Interviewer: A glutamine on a target helix sits in the middle of this site, between acidic and hydrophobic side chains. It belongs to phenol hydroxylase regulatory component P2, from Campylobacterales.

The target sequence is: MSKSIALLCIQATDEGRVIAEAIKKDNEGIIVSNKPAMIQFEREGSIVVKAQSVSEALGRDWETDELQLVLISTGGQIDEDDDQFVVYWNN

The starting minibinder, 75 residues long, is: SSKEEAIKLFKKINNFVREYGKDKSFAEVIEEAHELIEELFDIIDEVEDDEELLALALLKLDFFQEFVKNLIKKQ

Predicted starting complex, target first:
């Protein structure tokens, strides 16, 4: 099946790099590529961004809506609520 | 705040790209697309002093203008 890789790209700002550490911790097997000005994530099936993990990494309250302030692009379907932002494919 | 407005707009654009044209004519879709582009220009003016958010908004404008261009080609 050729289209089960979830994709997430964020700006490589100071905040983006901290968010990236939280993503790496929460997504076993995730592939991370550092490119000019952005950080690209790839994972089979899904990528989850958890508000609590990001808040802990930043040392402040962070809401999933705030991901939009660094979010460049996604590859997959989006499921977002107050607790997490998920990029996924149903295969 | 300008950040809150940017978040709302970026979500509107994401939704538009995913579900454009549902129960709408092509002319209505293009009118909505142009309205979103104008909102992007407004956000760019409002966040001009936020270097990182300005860069993101300009990138999204570039991507969305290309998306609309391709949409017109398919018609």
């Amino acid at each position: 099946m050729s289209k089960s890789i979830a994709l997430l790209c964020i700006q490589a700002t100071d905040e983006g790099r901290v968010i990236a550490e939280a993503i790496k911790k929460d997504n076993e097997g995730i592939i991370v590529s550092n490119k000019p000005a952005m950080i690209q994530f790839e994972r089979e099936g899904s990528i989850v961004v958890k508000a609590q993990s990001v808040s802990e990494a930043l040392g402040r309250d962070w809401e999933t809506d705030e991901l939009q302030l660094v979010l460049i692009s996604t590859g997959g379907q989006i499921d977002e609520d107050d607790d997490q932002f998920v990029v996924y494919w149903n295969n | 705040s300008s950040k809150e407005e940017a978040i709302k707009l970026f979500k509107k654009i994401n939704n538009f790209v995913r579900e454009y044209g549902k129960d709408k004519s092509f002319a209505e879709v293009i009118e909505e697309a142009h309205e979103l582009i104008e909102e992007l220009f407004d956000i760019i003016d409002e966040v001009e002093d936020d270097e990182e958010l300005l860069a993101l908004a300009l990138l999204k404008l570039d991507f969305f203008q290309e998306f609309v261009k391709n949409l017109i080609k398919k018609q």

How do they meet?

Designer: The binder's first helix lies against that glutamine, Gln68, and its third helix covers target Leu69 to Ile72. Every structure and outcome here is a computed prediction about the interface, not a measurement.

Interviewer: The first design combines Leu56Val and Phe63Leu. Binder Leu56 rests on target Gln11, Leu69, Val70 and Ile72, and binder Phe63 grazes Ile72. Is the pair harmful or helpful?

Designer: Very harmful, in the prediction, with no reliable placement of the binder. Smaller side chains may cover the hydrophobic patch poorly, but either edit could be responsible.

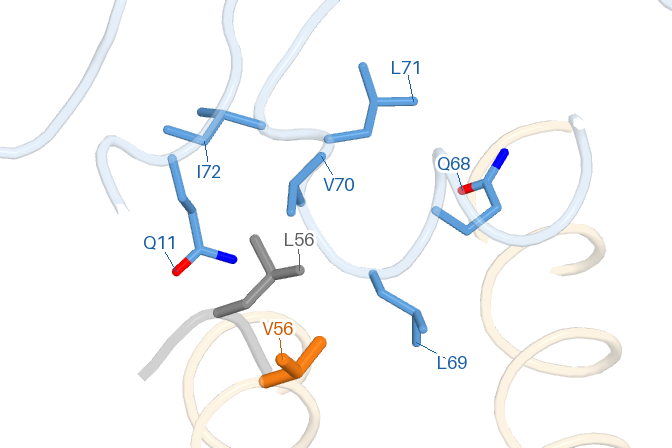
Leu56Val, with the old side chain gray, the new one orange, and target Gln11 and Gln68 to Ile72 blue. Dashes in these pictures mark polar contacts in a single prediction; only those that persist from model to model count as bonds in the text.

Interviewer: Consider Ile7Ser, where the isoleucine touches target Asp65, Gln68 and Leu69. Does it raise, lower or preserve binding?

Designer: It lowers predicted binding sharply, and no convincing complex forms. A small polar serine probably cannot replace that hydrophobic packing.

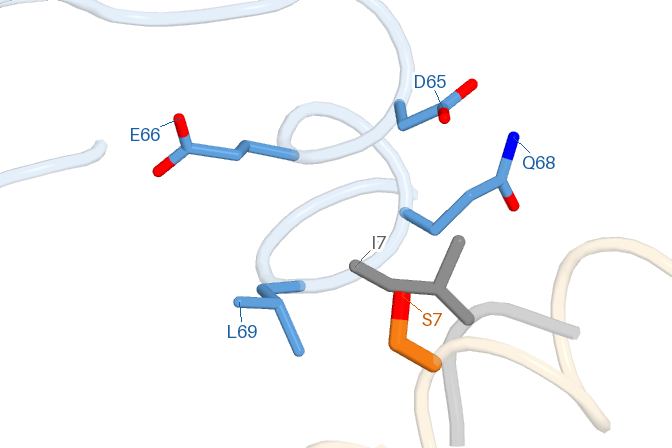
Ile7Ser beside target Asp65, Glu66, Gln68 and Leu69.

Interviewer: Binder Lys11 touches target Gln68 and forms salt bridges with Asp65 and Glu80, while binder Gln75 has no lasting contact. Would Lys11Arg with Gln75Asn bind worse or better?

Designer: Far worse, as modelled. The binder's position becomes uncertain, so contacts cannot explain why these conservative edits cost so much.

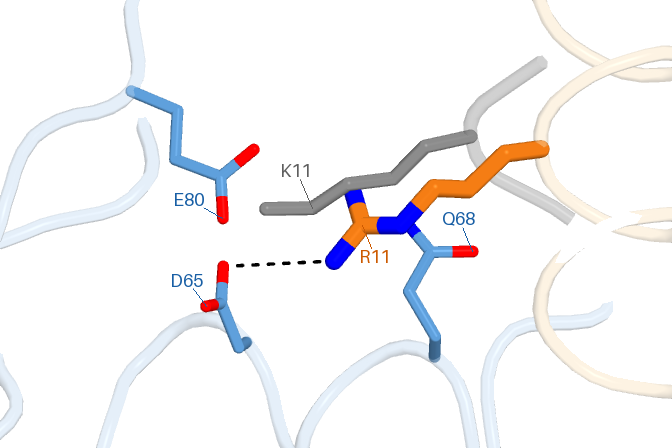
Lys11Arg beside target Asp65, Gln68 and Glu80.

Interviewer: Glu4, on the binder's first helix, has no regular target partner. Is binding preserved, improved or reduced following Glu4Lys?

Designer: Improved, by prediction, making this the current lead. The lysine finds no partner either, and binder Arg18 loses its hydrogen bond to target Thr74. Contacts don't explain the gain, though positive charge may suit this acidic surface.

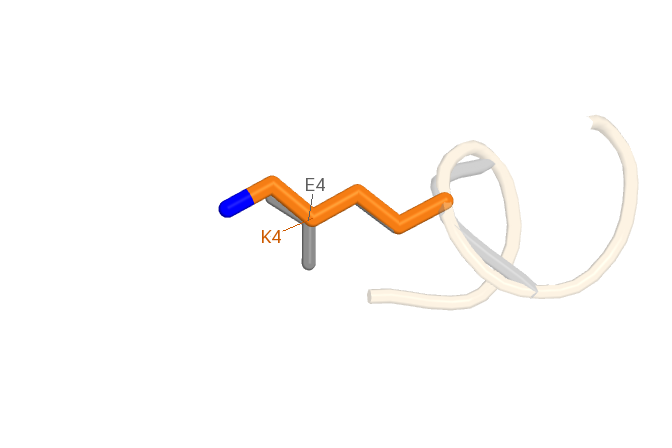
Glu4Lys, with no target residue close enough to draw.

Interviewer: Binder Phe63 only brushes target Ile72. Does Phe63Ile give the target a stronger partner than the current lead?

Designer: No, a roughly equivalent one is predicted, so phenylalanine stays. Isoleucine brushes the same residue, suggesting that this light contact needs no aromatic ring.

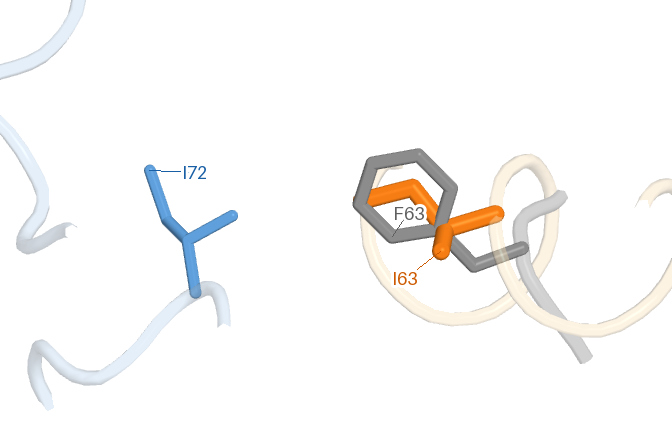
Phe63Ile beside target Ile72.

Interviewer: Lys11Ser replaces the lysine that bridges to target Asp65 and Glu80. How does it stack up against the current lead?

Designer: Ahead on predicted binding, and it is carried forward. Serine touches target Gln68 without either salt bridge. The binder shifts: its Lys3 and Ile7 reach target Glu66, while its Glu52 leaves target Gln11 and Thr13. The new seating may outweigh the lost contacts.

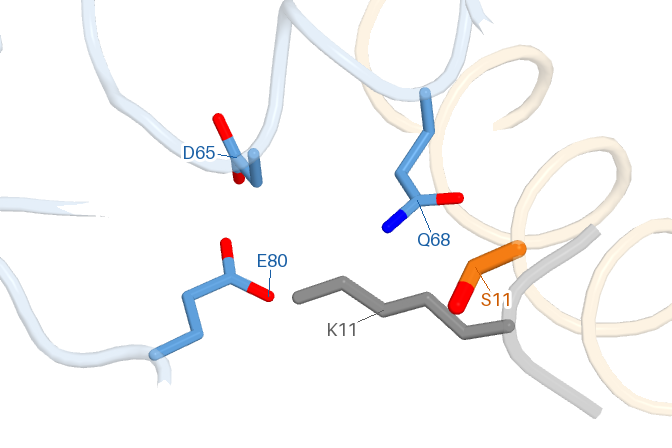
Lys11Ser beside target Asp65, Gln68 and Glu80.

Interviewer: Binder Lys3 now forms a salt bridge with target Glu66 and touches Leu69, and binder Ile7 lies against both and Asp65. Is Lys3Ser with Ile7Leu harmful or helpful?

Designer: Severely harmful in the model, leaving no dependable binding arrangement. The lost charge, the altered branching or both could be the cause.

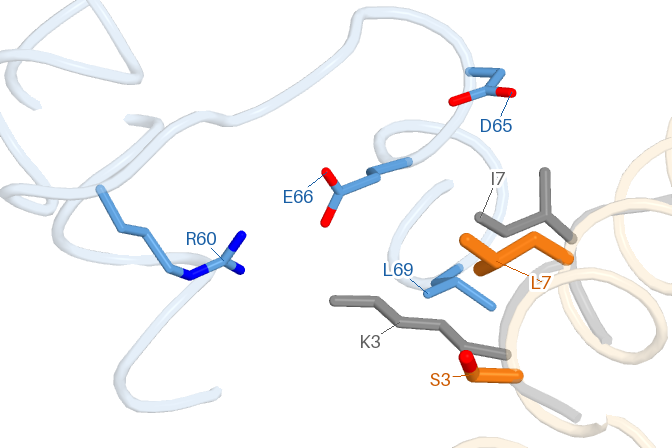
Lys3Ser and Ile7Leu laid onto the earlier design's pose, beside target Arg60, Asp65, Glu66 and Leu69.

Interviewer: Consider Ala6Met with Ser11Arg. The alanine scarcely reaches target Leu69, and the serine touches Gln68. Does the pair raise, lower or preserve binding?

Designer: It raises predicted binding, and both edits join the current lead. Methionine settles against target Leu69, while arginine keeps the Gln68 contact and bridges to Glu80. Either could help. Arginine here was also in an earlier, much poorer design, so its surroundings may matter.

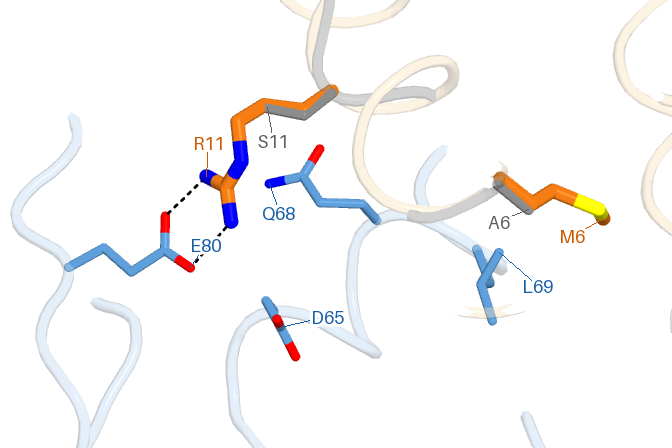
Ser11Arg and Ala6Met beside target Asp65, Gln68, Leu69 and Glu80.

Interviewer: Glu19, on the binder's first helix, makes no sustained target contact. Would Glu19Asp bind worse or better?

Designer: Neither, as computed, and it isn't kept. Aspartate retains the charge and also stays unengaged, though binder Arg18 slips off target Ile78.

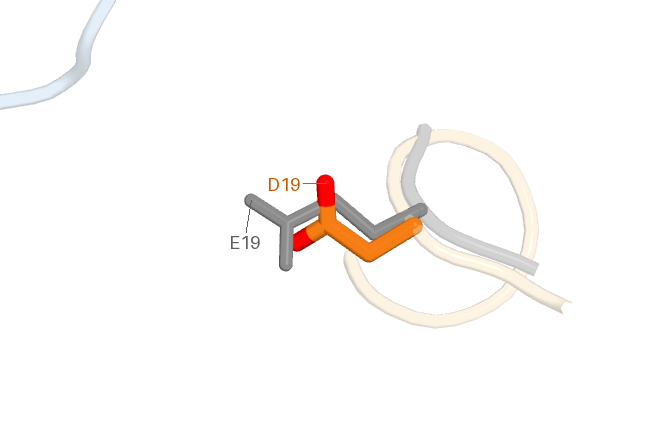
Glu19Asp, with no target residue near enough to show.

Interviewer: Binder Ser2 also lacks a target partner. Is binding preserved, improved or reduced following Ser2Leu?

Designer: Preserved, in the prediction, so serine stays. Leucine apparently finds nothing on the target to bury itself against.

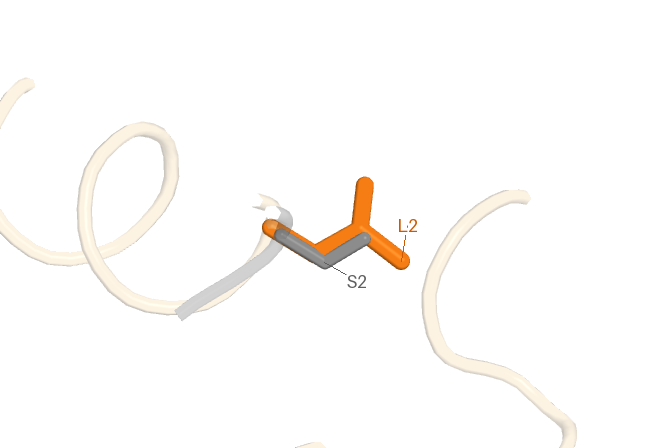
Ser2Leu, with no target residue within drawing range.

Interviewer: In the current lead, binder Phe10 covers target Gln68 and Leu69, and binder Phe63 rests on target Ile72. Does Phe10Val with Phe63Ile make a stronger partner?

Designer: No, a far weaker one is predicted. Valine keeps the same neighbors, but isoleucine only grazes target Gln11, and binder Lys3 and Met6 lose target Leu69. Phe63Ile alone was neutral, which points toward Phe10Val, although that comparison predates the binder's shift.

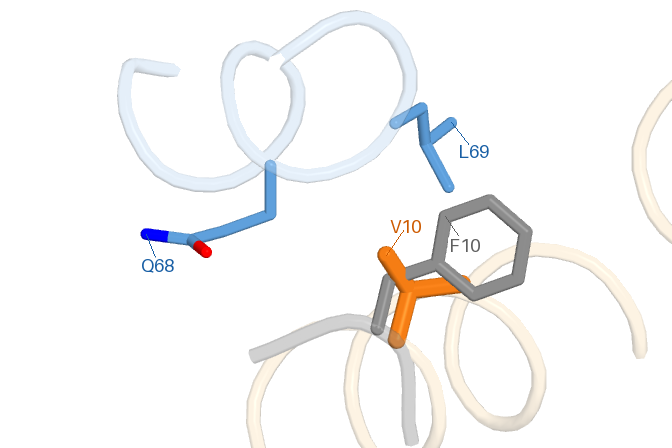
Phe10Val beside target Gln68 and Leu69.

Interviewer: Binder Lys3 pairs with target Glu66, near the like-charged Arg60, and binder Phe10 lies over Gln68 and Leu69. How does Lys3Arg with Phe10Trp stack up?

Designer: Behind the current lead, as modelled. Arginine adds a salt bridge to target Glu15 and tryptophan keeps the ring's partners, but binder Met6 loses target Leu69 and binder Ile7 loses Gln68. Extra bulk from either edit may disturb nearby packing.

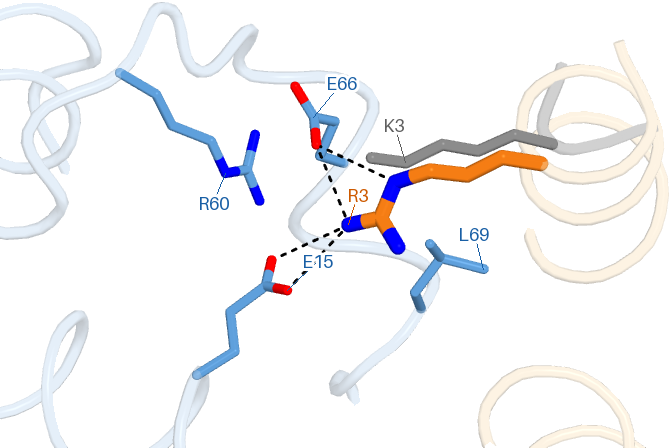
Lys3Arg beside target Glu15, Arg60, Glu66 and Leu69.

Interviewer: Is Phe10Asn alone, taking that ring off target Gln68 and Leu69, harmful or helpful?

Designer: Harmful to predicted binding. Asparagine hydrogen-bonds to the target's Gln68 side chain and the backbone of Gln68 and Leu71. However, the binder moves, and its Lys3 loses the salt bridge to target Glu66. The new bonds apparently don't repay the lost packing.

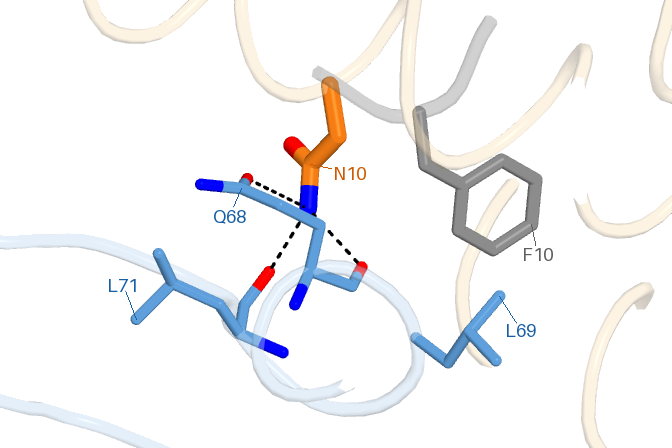
Phe10Asn beside target Gln68, Leu69 and Leu71.

Interviewer: Consider Asn14Val. This first-helix asparagine hydrogen-bonds to the side chain and backbone of target Gln68 and touches target Leu71. Does binding rise, fall or hold?

Designer: Predicted binding falls steeply. Valine still touches target Leu71, but its side chain cannot hydrogen-bond, probably leaving Gln68 unsatisfied. New bonds from binder Arg18 to target Thr74 and Gly76 don't compensate.

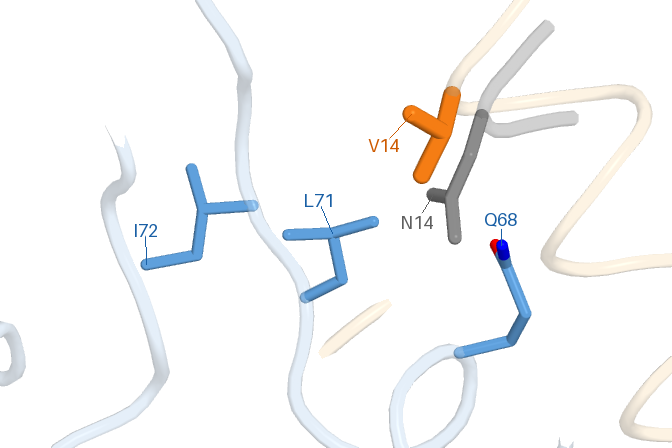
Asn14Val beside target Gln68, Leu71 and Ile72.

Interviewer: Binder Arg11 leans on target Gln68 and pairs with Glu80. Would Arg11Gln bind worse or better?

Designer: Worse, by prediction. Glutamine keeps the Gln68 contact but loses the salt bridge. That bridge seems useful in this design, although serine did well without it earlier.

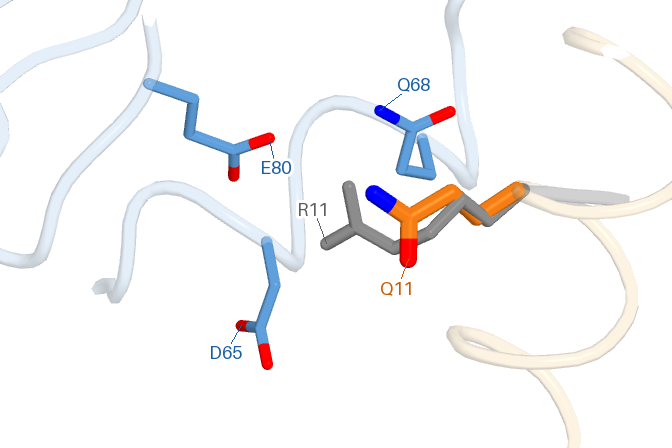
Arg11Gln beside target Asp65, Gln68 and Glu80.

Interviewer: Arg11Thr replaces that same arginine, and Leu59Arg replaces a third-helix leucine that skims target Gln11. Together, do they preserve, improve or reduce binding?

Designer: They reduce computed binding. Threonine touches target Gln68, and the new arginine hydrogen-bonds to target Gln11. The Glu80 bridge is again missing, a plausible cause, though the edits aren't separated.

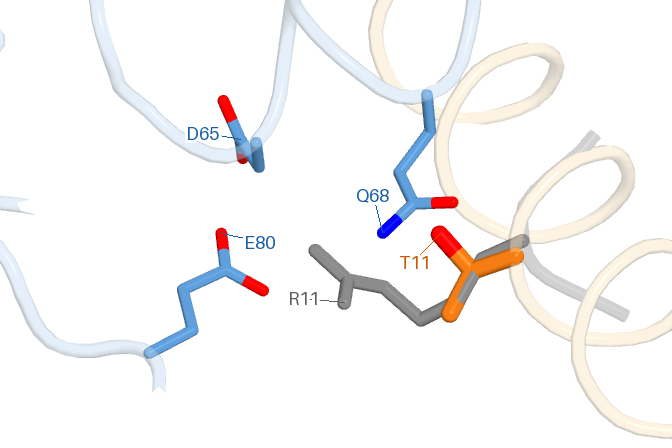
Arg11Thr beside target Asp65, Gln68 and Glu80.

Interviewer: Binder Met6 sits against target Leu69, while the binder's own Leu71 has no stable target contact. Does Met6Gln with Leu71Ile make a stronger partner?

Designer: No, about an equal one in the model, so neither is kept. Glutamine still reaches target Leu69, as binder Leu56 now does, and isoleucine stays unengaged. Reach may matter more than strict hydrophobicity at position 6.

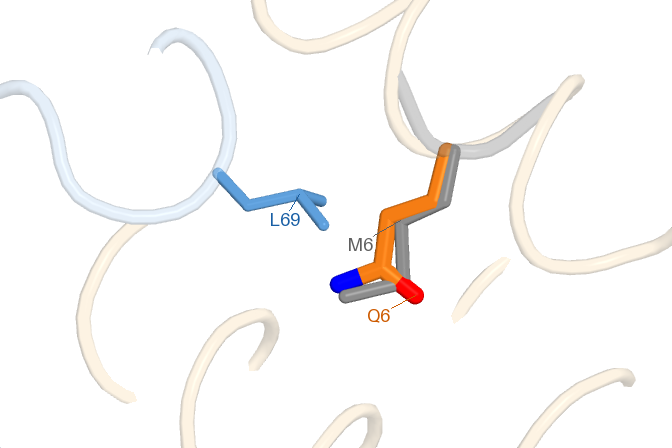
Met6Gln beside target Leu69.

Interviewer: Ala55, on the binder's third helix, has no consistent target contact. How does Ala55Gln stack up?

Designer: Roughly level on predicted binding, and alanine stays. The longer side chain gains no partner, which probably explains the indifference.

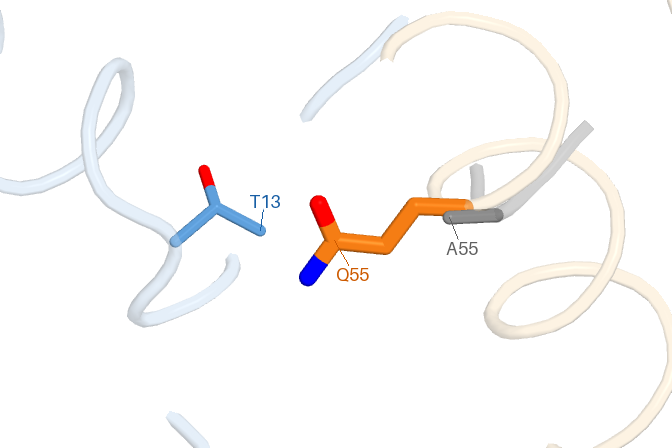
Ala55Gln near target Thr13.

Interviewer: In the current lead, binder Lys4 now forms salt bridges with target Glu63 and Asp65. Is Lys4Arg harmful or helpful?

Designer: Neither; it is predicted to be roughly neutral, so lysine stays. Arginine holds neither bridge, suggesting that overall charge matters more here than a particular pairing.

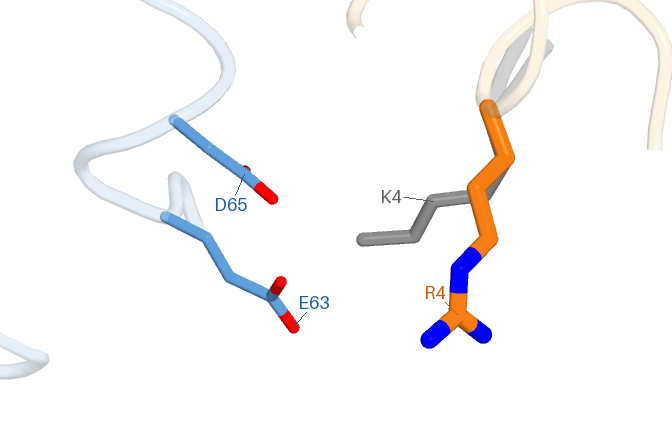
Lys4Arg near target Glu63 and Asp65.

Interviewer: Which design comes out best overall?

Designer: The one carrying Glu4Lys, Ala6Met and Lys11Arg relative to the start, which it far surpasses in predicted binding. Its interface is modelled with confidence.

Its sequence is: SSKKEMIKLFRKINNFVREYGKDKSFAEVIEEAHELIEELFDIIDEVEDDEELLALALLKLDFFQEFVKNLIKKQ

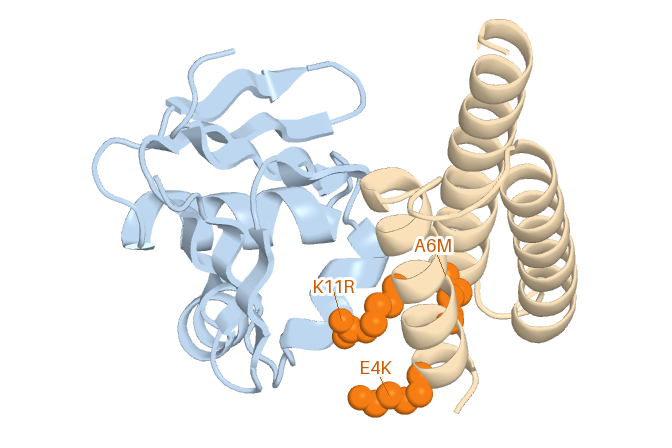
The whole final complex, with the target pale blue, the binder pale orange and side chains that differ from the start as orange spheres.

Interviewer: What does this target want from a binder?

Designer: The predictions favor a first helix fitted around target Gln68 and Leu69. On the binder, that means hydrophobic isoleucine at 7, phenylalanine at 10, hydrogen-bonding asparagine at 14, and perhaps a long side chain at 6. They also favor positive charge toward the target's acids, with binder Lys3 near Glu66, Lys4 near Glu63 and Asp65, and Arg11 near Glu80, though position 11 depends on context. From the third helix, binder Lys60 bonds to the backbone of target Leu71, and binder Phe63 covers target Ile72.

They disfavor small polar replacements at binder positions 7 and 10, losing the hydrogen bonds at 14, an acid at 4, and shrinking 56 and 63 together. Edits away from the interface that leave charge unchanged offer little, and an added hydrogen bond or salt bridge is no predicted gain when established contacts are lost along the way.